Replacements in a minibinder against a chemotaxis methylesterase

The target was the chemotaxis response regulator protein-glutamate methylesterase from Chloroflexota, possibly just one domain of it.

Target sequence: MQPHPGKKRVLIADTTQETRRNTRVMLSSVKGVEVVAIALDGTQAVEMARLHKPDIVLLDINMSKVNGLAAYRQILKENPRTVCILVSAERHPETLEAARELGIQNFLIKPFIEHELDDAMRDVIRRLDNMPVAQENREARLRRLADEYVRVQRTDEEAVKVLEDAVQLPNPELVWQQTLAMIYVVRQRWEKLKAVAERLEQRK

Starting binder sequence: SERLREIERLARLVLDAYRRDADQRGLTSAEDFLRLGREVLDLLAVVFTDPLLIEVAEAMIRQYAEENS

Predicted complex (target, then binder):
């Protein structure tokens, strides 16, 4: 039985507008992927990866502000499961060695064609599908579920229980608490609404 | 704008829930209706940082109380 046959989420990060556009078009033809963010420089790539949590990042090594290898190193700190395809205009031994030390196994040399991108993507998808699932601790699981339930606007009892547990964690997201507050208003649970407000006051 | 439309949607949810609670309690006094509404709005003001939501919800509750007293 094969779990989770969903699409892989891709971030494109390249300083050049033409490359970003062409890469997005090529990826629209690749089965099993979707582009979820596009970044114009290395700093934006790190931020977009934090916000969107892509499975795959296509990183131009020569991005401004933060280069592609430095950006990937920062992305890995937040999400060790993220896989990179490194894009470069040249094949330099020093660059390849540095990339290998970060675990990068897939490279594209500009200019590349659709077949080359498709082959790299298929290789990365196979690696992601075979990667062992890391065991989440309770806190990480609650944060992930709370974020998901807010995003998809679930208000059923399972979602309420997850949100109630998540707001007890250190530094809970304000949006989790606001979501709970509106659920409590709709359900006329005024004492629980008061508890949400008191918790926010205490943490100021 | 989209922000204003979302604020009005949320304020309507507050009014509707508040109205249902007042009906269940048998509240017929405009004074009691407004008092309960102020208690809820005070709590929401702590939770939400955008005062426009609270302002719109308060106006809706007050208008409802005036039209149905």
């Amino acid at each position: 039985m094969q779990p989770h046959p969903g699409k892989k989420r891709v971030l494109i990060a390249d300083t050049t507008q033409e490359t970003r556009r062409n890469t997005r078009v090529m990826l629209s033809s690749v089965k099993g992927v979707e582009v979820v963010a596009i970044a114009l420089d290395g700093t934006q790539a790190v931020e977009m990866a934090r916000l969107h949590k892509p499975d795959i990042v296509l990183l131009d090594i020569n991005m401004s502000k933060v280069n592609g290898l430095a950006a990937y190193r920062q992305i890995l700190k937040e999400n060790p499961r993220t896989v990179c395809i490194l894009v470069s205009a040249e094949r330099h031994p020093e660059t390849l060695e540095a990339a290998r030390e970060l675990g990068i196994q897939n490279f594209l040399i500009k200019p590349f064609i659709e077949h080359e991108l498709d082959d790299a993507m298929r290789d990365v998808i196979r690696r992601l599908d075979n990667m062992p699932v890391a065991q989440e601790n309770r806190e990480a699981r609650l944060r992930r579920l709370a974020d998901e339930y807010v995003r998809v606007q679930r208000t059923d009892e399972e979602a309420v229980k997850v949100l109630e547990d998540a707001v007890q964690l250190p530094n809970p997201e304000l949006v989790w608490q606001q979501t709970l507050a509106m659920i409590y208003v709709v359900r006329q649970r005024w004492e629980k609404l008061k508890a949400v407000a008191e918790r926010l006051e205490q943490r100021k | 704008s989209e922000r204003l439309r979302e604020i009005e949607r949320l304020a309507r949810l507050v009014l509707d829930a508040y109205r249902r609670d007042a009906d269940q309690r048998g509240l017929t006094s405009a004074e009691d209706f407004l008092r309960l509404g102020r208690e809820v709005l005070d709590l929401l003001a702590v939770v939400f940082t955008d005062p426009l939501l609270i302002e719109v919800a308060e106006a809706m509750i007050r208008q409802y109380a005036e039209e149905n007293s």

All structures and binding changes described here were computational predictions, and none was checked by measurement.

The first trial was V46L+V47T, in the binder's second helix. Val46 lay against the target's Ala197 and Glu201, while Val47 contacted Gln178, Ala181, Ala197 and Leu200 and hydrogen bonded to Gln178 through its backbone. The pair was predicted to be strongly deleterious, leaving no reliable binding pose. Threonine's hydroxyl may have suited that largely nonpolar site poorly, although Leu46 could also have contributed.

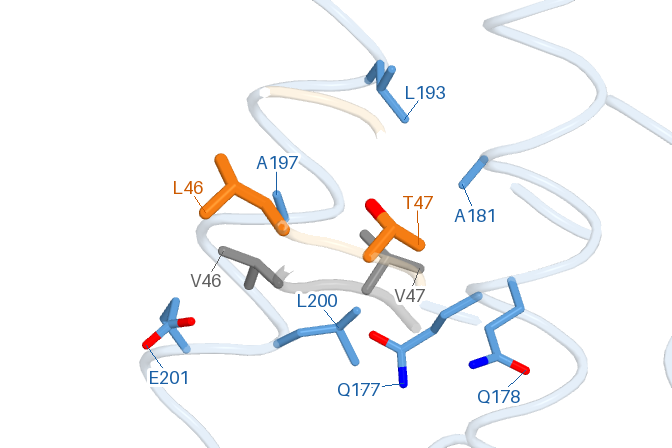
V46L+V47T near target Gln178, Ala181, Ala197, Leu200 and Glu201, with old side chains gray, new ones orange and target residues blue. These views use one predicted model apiece and draw its polar contacts as dashes; some don't hold up in repeat predictions, and the text doesn't count them.

Trial 2, D21E+A22Y, changed the first helix. Asp21 touched the target's Gln188 and Trp190 and hydrogen bonded to the latter, while Ala22 had no lasting contact. The modelled interface improved, and this became the parent sequence. Glu21 hydrogen bonded to both target residues, and the binder's Arg20 and Gln24 gained bonds to Gln188, though contacts with target Val185 and Val186 thinned. Tyr22 stayed off the target, so glutamate's longer reach was the likelier cause, without being isolated.

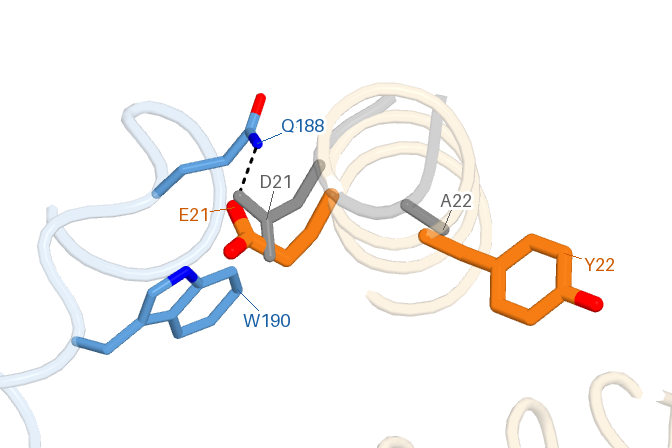
D21E+A22Y with target Gln188 and Trp190.

Trial 3 was L10R, at a first-helix leucine resting on the target's Met182. It was predicted to be beneficial and was carried forward. Arg10 still lay against Met182, so the contacts did not explain the gain. Arginine may have kept the packing through its aliphatic stem while offering its charged tip to water.

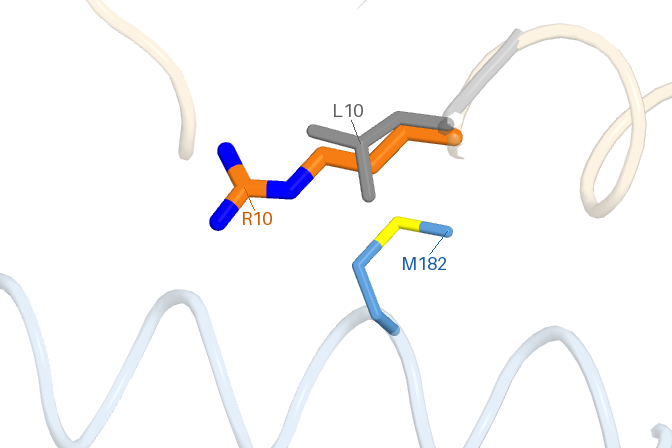
L10R beside target Met182.

In trial 4, L43I+V46R, the second helix's Leu43 had been touching target Leu193 and Lys194, and Val46 target Ala197 and Glu201. The result was predicted to be neutral, and the parent sequence stayed. Ile43 kept the same partners, and Arg46 touched Ala197 and formed a salt bridge with Glu201, but binder Val47 lost contact with target Ala181. The lost packing may have offset the new charge pair.

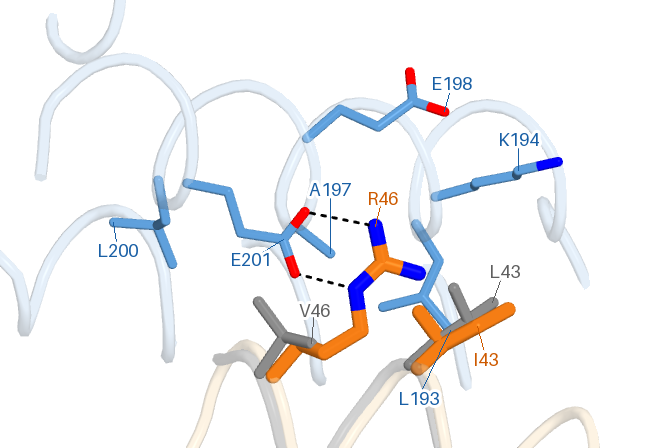
L43I+V46R near target Leu193, Lys194, Ala197 and Glu201.

Trial 5, L44Q, replaced a second-helix leucine seated against the target's Val185 and Leu193. It was predicted to destabilize the complex severely, and no dependable pose emerged. A polar amide between these hydrophobic side chains would probably give up water without finding hydrogen bond partners.

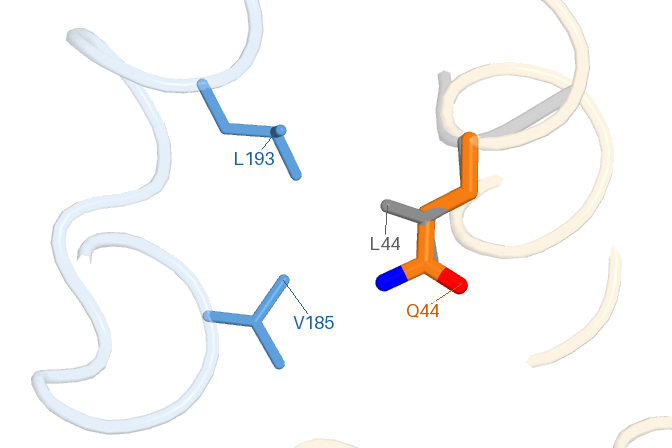
L44Q laid onto the parent's pose, with target Val185 and Leu193.

Trial 6 combined R10M+E21P. Arg10 had contacted target Met182, and Glu21 had hydrogen bonded to target Gln188 and Trp190. The modelled interface deteriorated sharply, and the binder could not be placed with confidence. Proline was the likelier culprit, since it removes those bonds and disrupts a helix, but Met10 was not tested alone.

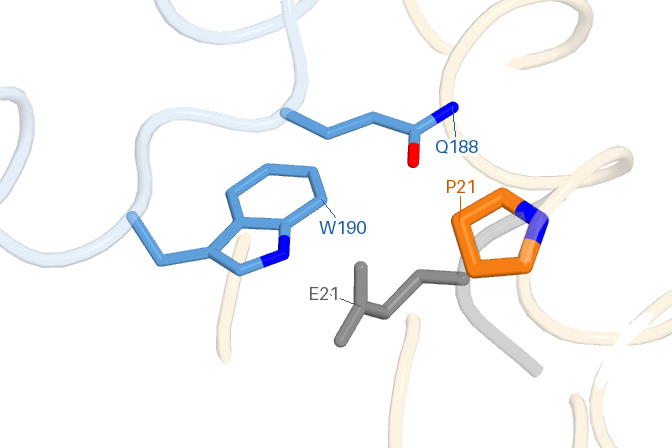
E21P near target Gln188 and Trp190.

Trial 7 was L13A+V40A. Leu13, in the first helix, lay against target Met182 and Val186, and Val40, in the second, against Trp190. The pair was predicted to be highly deleterious. Ala13 only grazed the target, Ala40 made no lasting contact, and binder Val14 lost Met182, although binder Tyr18 reached Trp190. The alanines were probably too small to cover these hydrophobic surfaces.

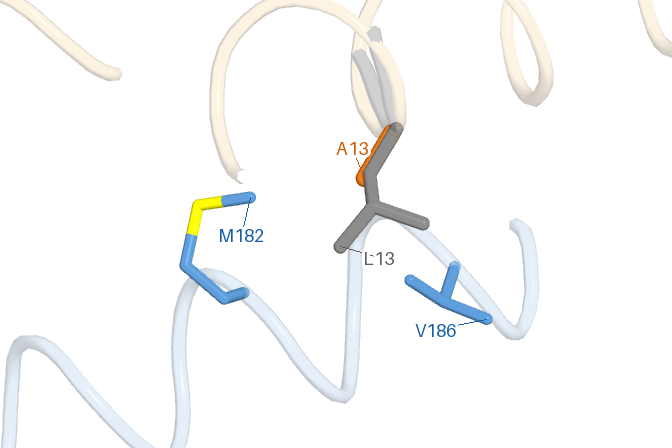
L13A near target Met182 and Val186.

For trial 8, R10K+A17V, the outgoing first-helix residues were Arg10, on target Met182, and Ala17, on target Val185. A large destabilization was predicted, with no trustworthy pose. Lysine preserved the charge, which suggested that the bulkier, beta-branched Val17 crowded a close approach to the target, though the two effects were not separated.

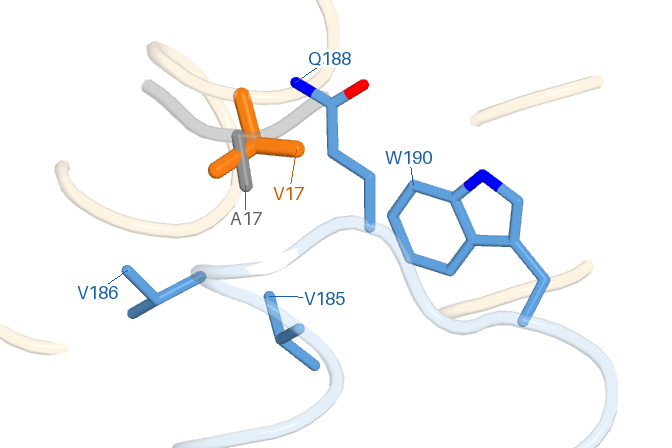
A17V among target Val185, Val186, Gln188 and Trp190.

Trial 9 introduced V40I+T49P. Val40 touched the target's Trp190, while Thr49, in the loop after the second helix, only brushed target Leu174 and Gln178. The pair was predicted to stabilize the complex and became the parent sequence. Ile40 stayed on Trp190, and Pro49 settled against Leu174. Extra nonpolar surface at either site, or a stiffer loop, could have accounted for the gain.

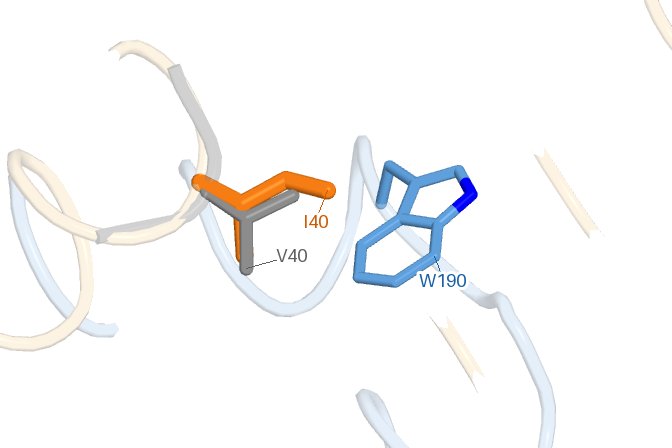
V40I beside target Trp190.

Trial 10 was L13F+V14P. Both original residues contacted the target's Met182, and Leu13 also reached Val186. The replacements were predicted to be very deleterious, and no convincing pose was found. Proline in the middle of the first helix plausibly distorted it, with the larger Phe13 possibly adding strain.

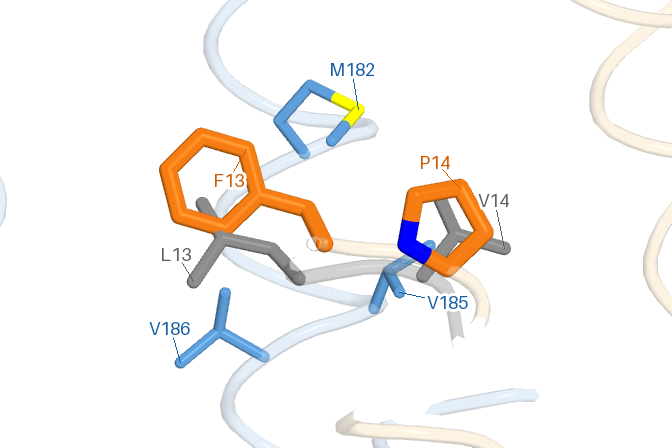
L13F+V14P near target Met182, Val185 and Val186.

Trial 11 took L13F alone, again replacing the leucine on target Met182 and Val186. The modelled interface deteriorated, though less than in trial 10. Phe13 kept both partners, so the contacts gave no clear reason, but a rigid ring may have fitted less well. The comparison implicated Pro14 in the additional damage.

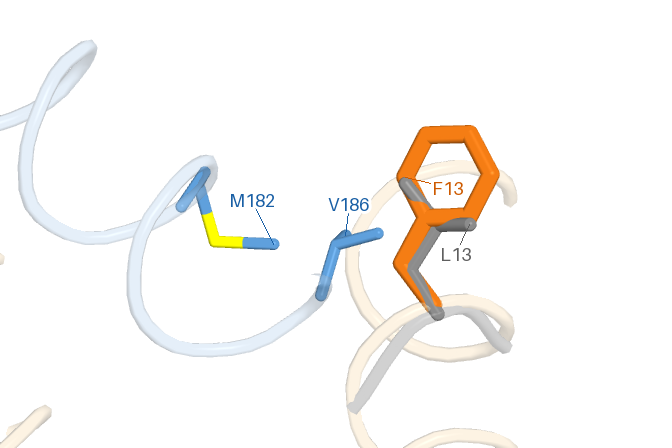
L13F with target Met182 and Val186.

In trial 12, E21A+R25Q, Glu21 had hydrogen bonded to target Gln188 and Trp190, while Arg25, further along the first helix, only skimmed Trp190. The pair was predicted to destabilize the complex greatly. Ala21 still touched Trp190 but made neither bond, Gln25 had no persistent contact, and binder Arg20 and Gln24 lost their bonds to Gln188. The polar network had probably gone with little to replace it.

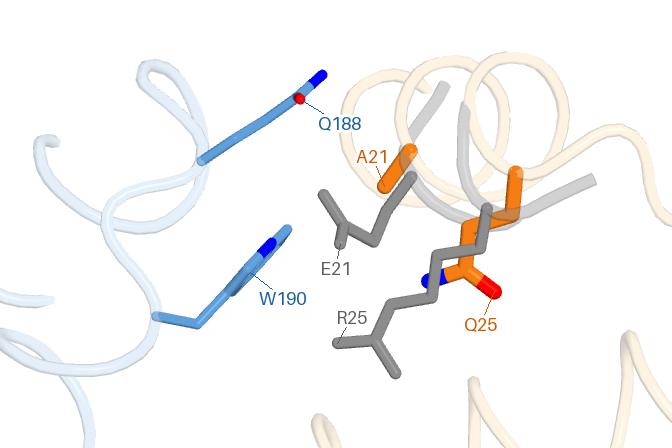
E21A+R25Q near target Gln188 and Trp190.

Trial 13, L13I+I40M, changed the leucine on target Met182 and Val186 and the isoleucine on target Trp190. It was predicted to be deleterious. Ile13 reached only Met182, Met40 remained on Trp190, and binder Leu44 lost target Val185. Side chain shape seemed to matter as well as hydrophobicity, though either replacement could have been responsible.

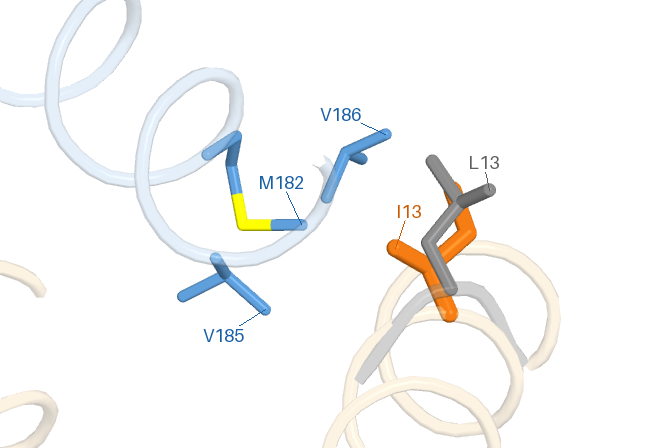
L13I near target Met182, Val185 and Val186.

Trial 14, E21F, replaced only the glutamate bonded to target Gln188 and Trp190. The prediction was neutral, so Glu21 was retained. Phe21 lay against both residues and binder Val14 regained target Val185, while the bonds from binder Arg20 and Gln24 to Gln188 disappeared. Broad aromatic packing apparently compensated for the lost hydrogen bonds.

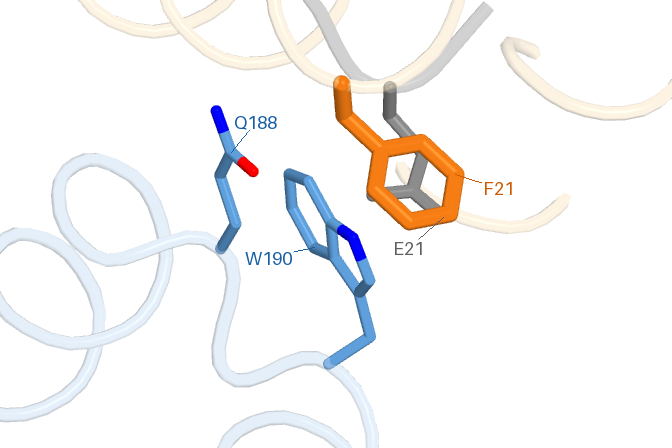
E21F with target Gln188 and Trp190.

Trial 15 paired A17G+L44K, at residues that both touched the target's Val185, with Leu44 also on Leu193. The modelled interface deteriorated drastically, leaving no credible pose. Burying a lysine would echo the likely polarity problem of L44Q, and glycine may also have loosened the first helix and removed a small contact.

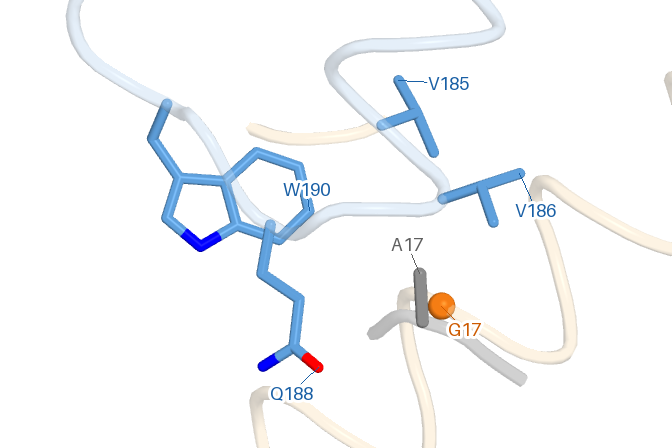
A17G laid onto the parent's pose, with target Val185, Val186, Gln188 and Trp190.

Trial 16 was E21L+D32E. Glu21 had bonded to target Gln188 and Trp190, whereas Asp32, in the second helix, made no regular target contact. The pair was predicted to be strongly deleterious. Leu21 touched only Trp190 and Glu32 stayed off the target. Binder Arg20 lost its bond to Gln188, although the backbone of binder Ala17 gained one. Leucine seemed to offer neither glutamate's bonds nor phenylalanine's coverage, but an effect of Glu32 could not be excluded.

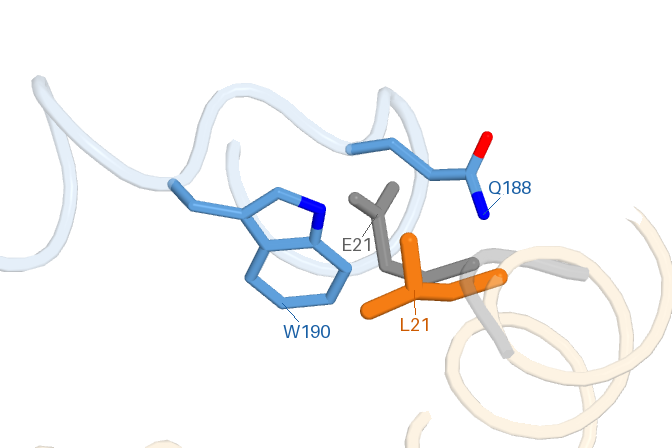
E21L near target Gln188 and Trp190.

The best design overall was the parent sequence from trial 9, carrying L10R+D21E+A22Y+V40I+T49P. It had a confidently modelled interface and was predicted to be far better than the starting binder.

Final binder sequence: SERLREIERRARLVLDAYRREYDQRGLTSAEDFLRLGREILDLLAVVFPDPLLIEVAEAMIRQYAEENS

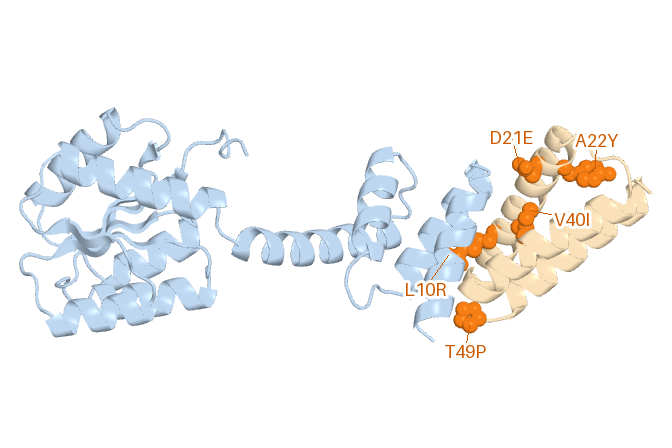
The final complex, with the target pale blue, the binder pale orange and side chains that differ from the start as orange spheres.

For this target, the predictions favored a closely fitted hydrophobic center: binder Leu13 and Val14 on target Met182, Leu13 also on Val186, a small Ala17 on Val185, and Leu44 on Val185 and Leu193. Binder Val47 sat against target Gln178, Ala181, Ala197 and Leu200, with the untested Phe48 on Gln178 and Met182. At the target's Gln188 and Trp190, they favored hydrogen bonds from binder Glu21, supported by Arg20 and Gln24, although phenylalanine at 21 did about as well. Arg10 was preferred to leucine on target Met182, and Ile40 with Pro49 was favored as a pair on target Trp190 and Leu174. Binder positions 43 and 46 tolerated isoleucine and arginine together, without gain.

The clearest things to avoid were a polar residue at binder position 44 and an aromatic ring at 13. With less certainty, because they came in pairs, the predictions also disfavored proline within the first helix, alanine at 13, 21 or 40, isoleucine at 13, methionine at 40, valine or glycine at 17, leucine at 21 and threonine at 47.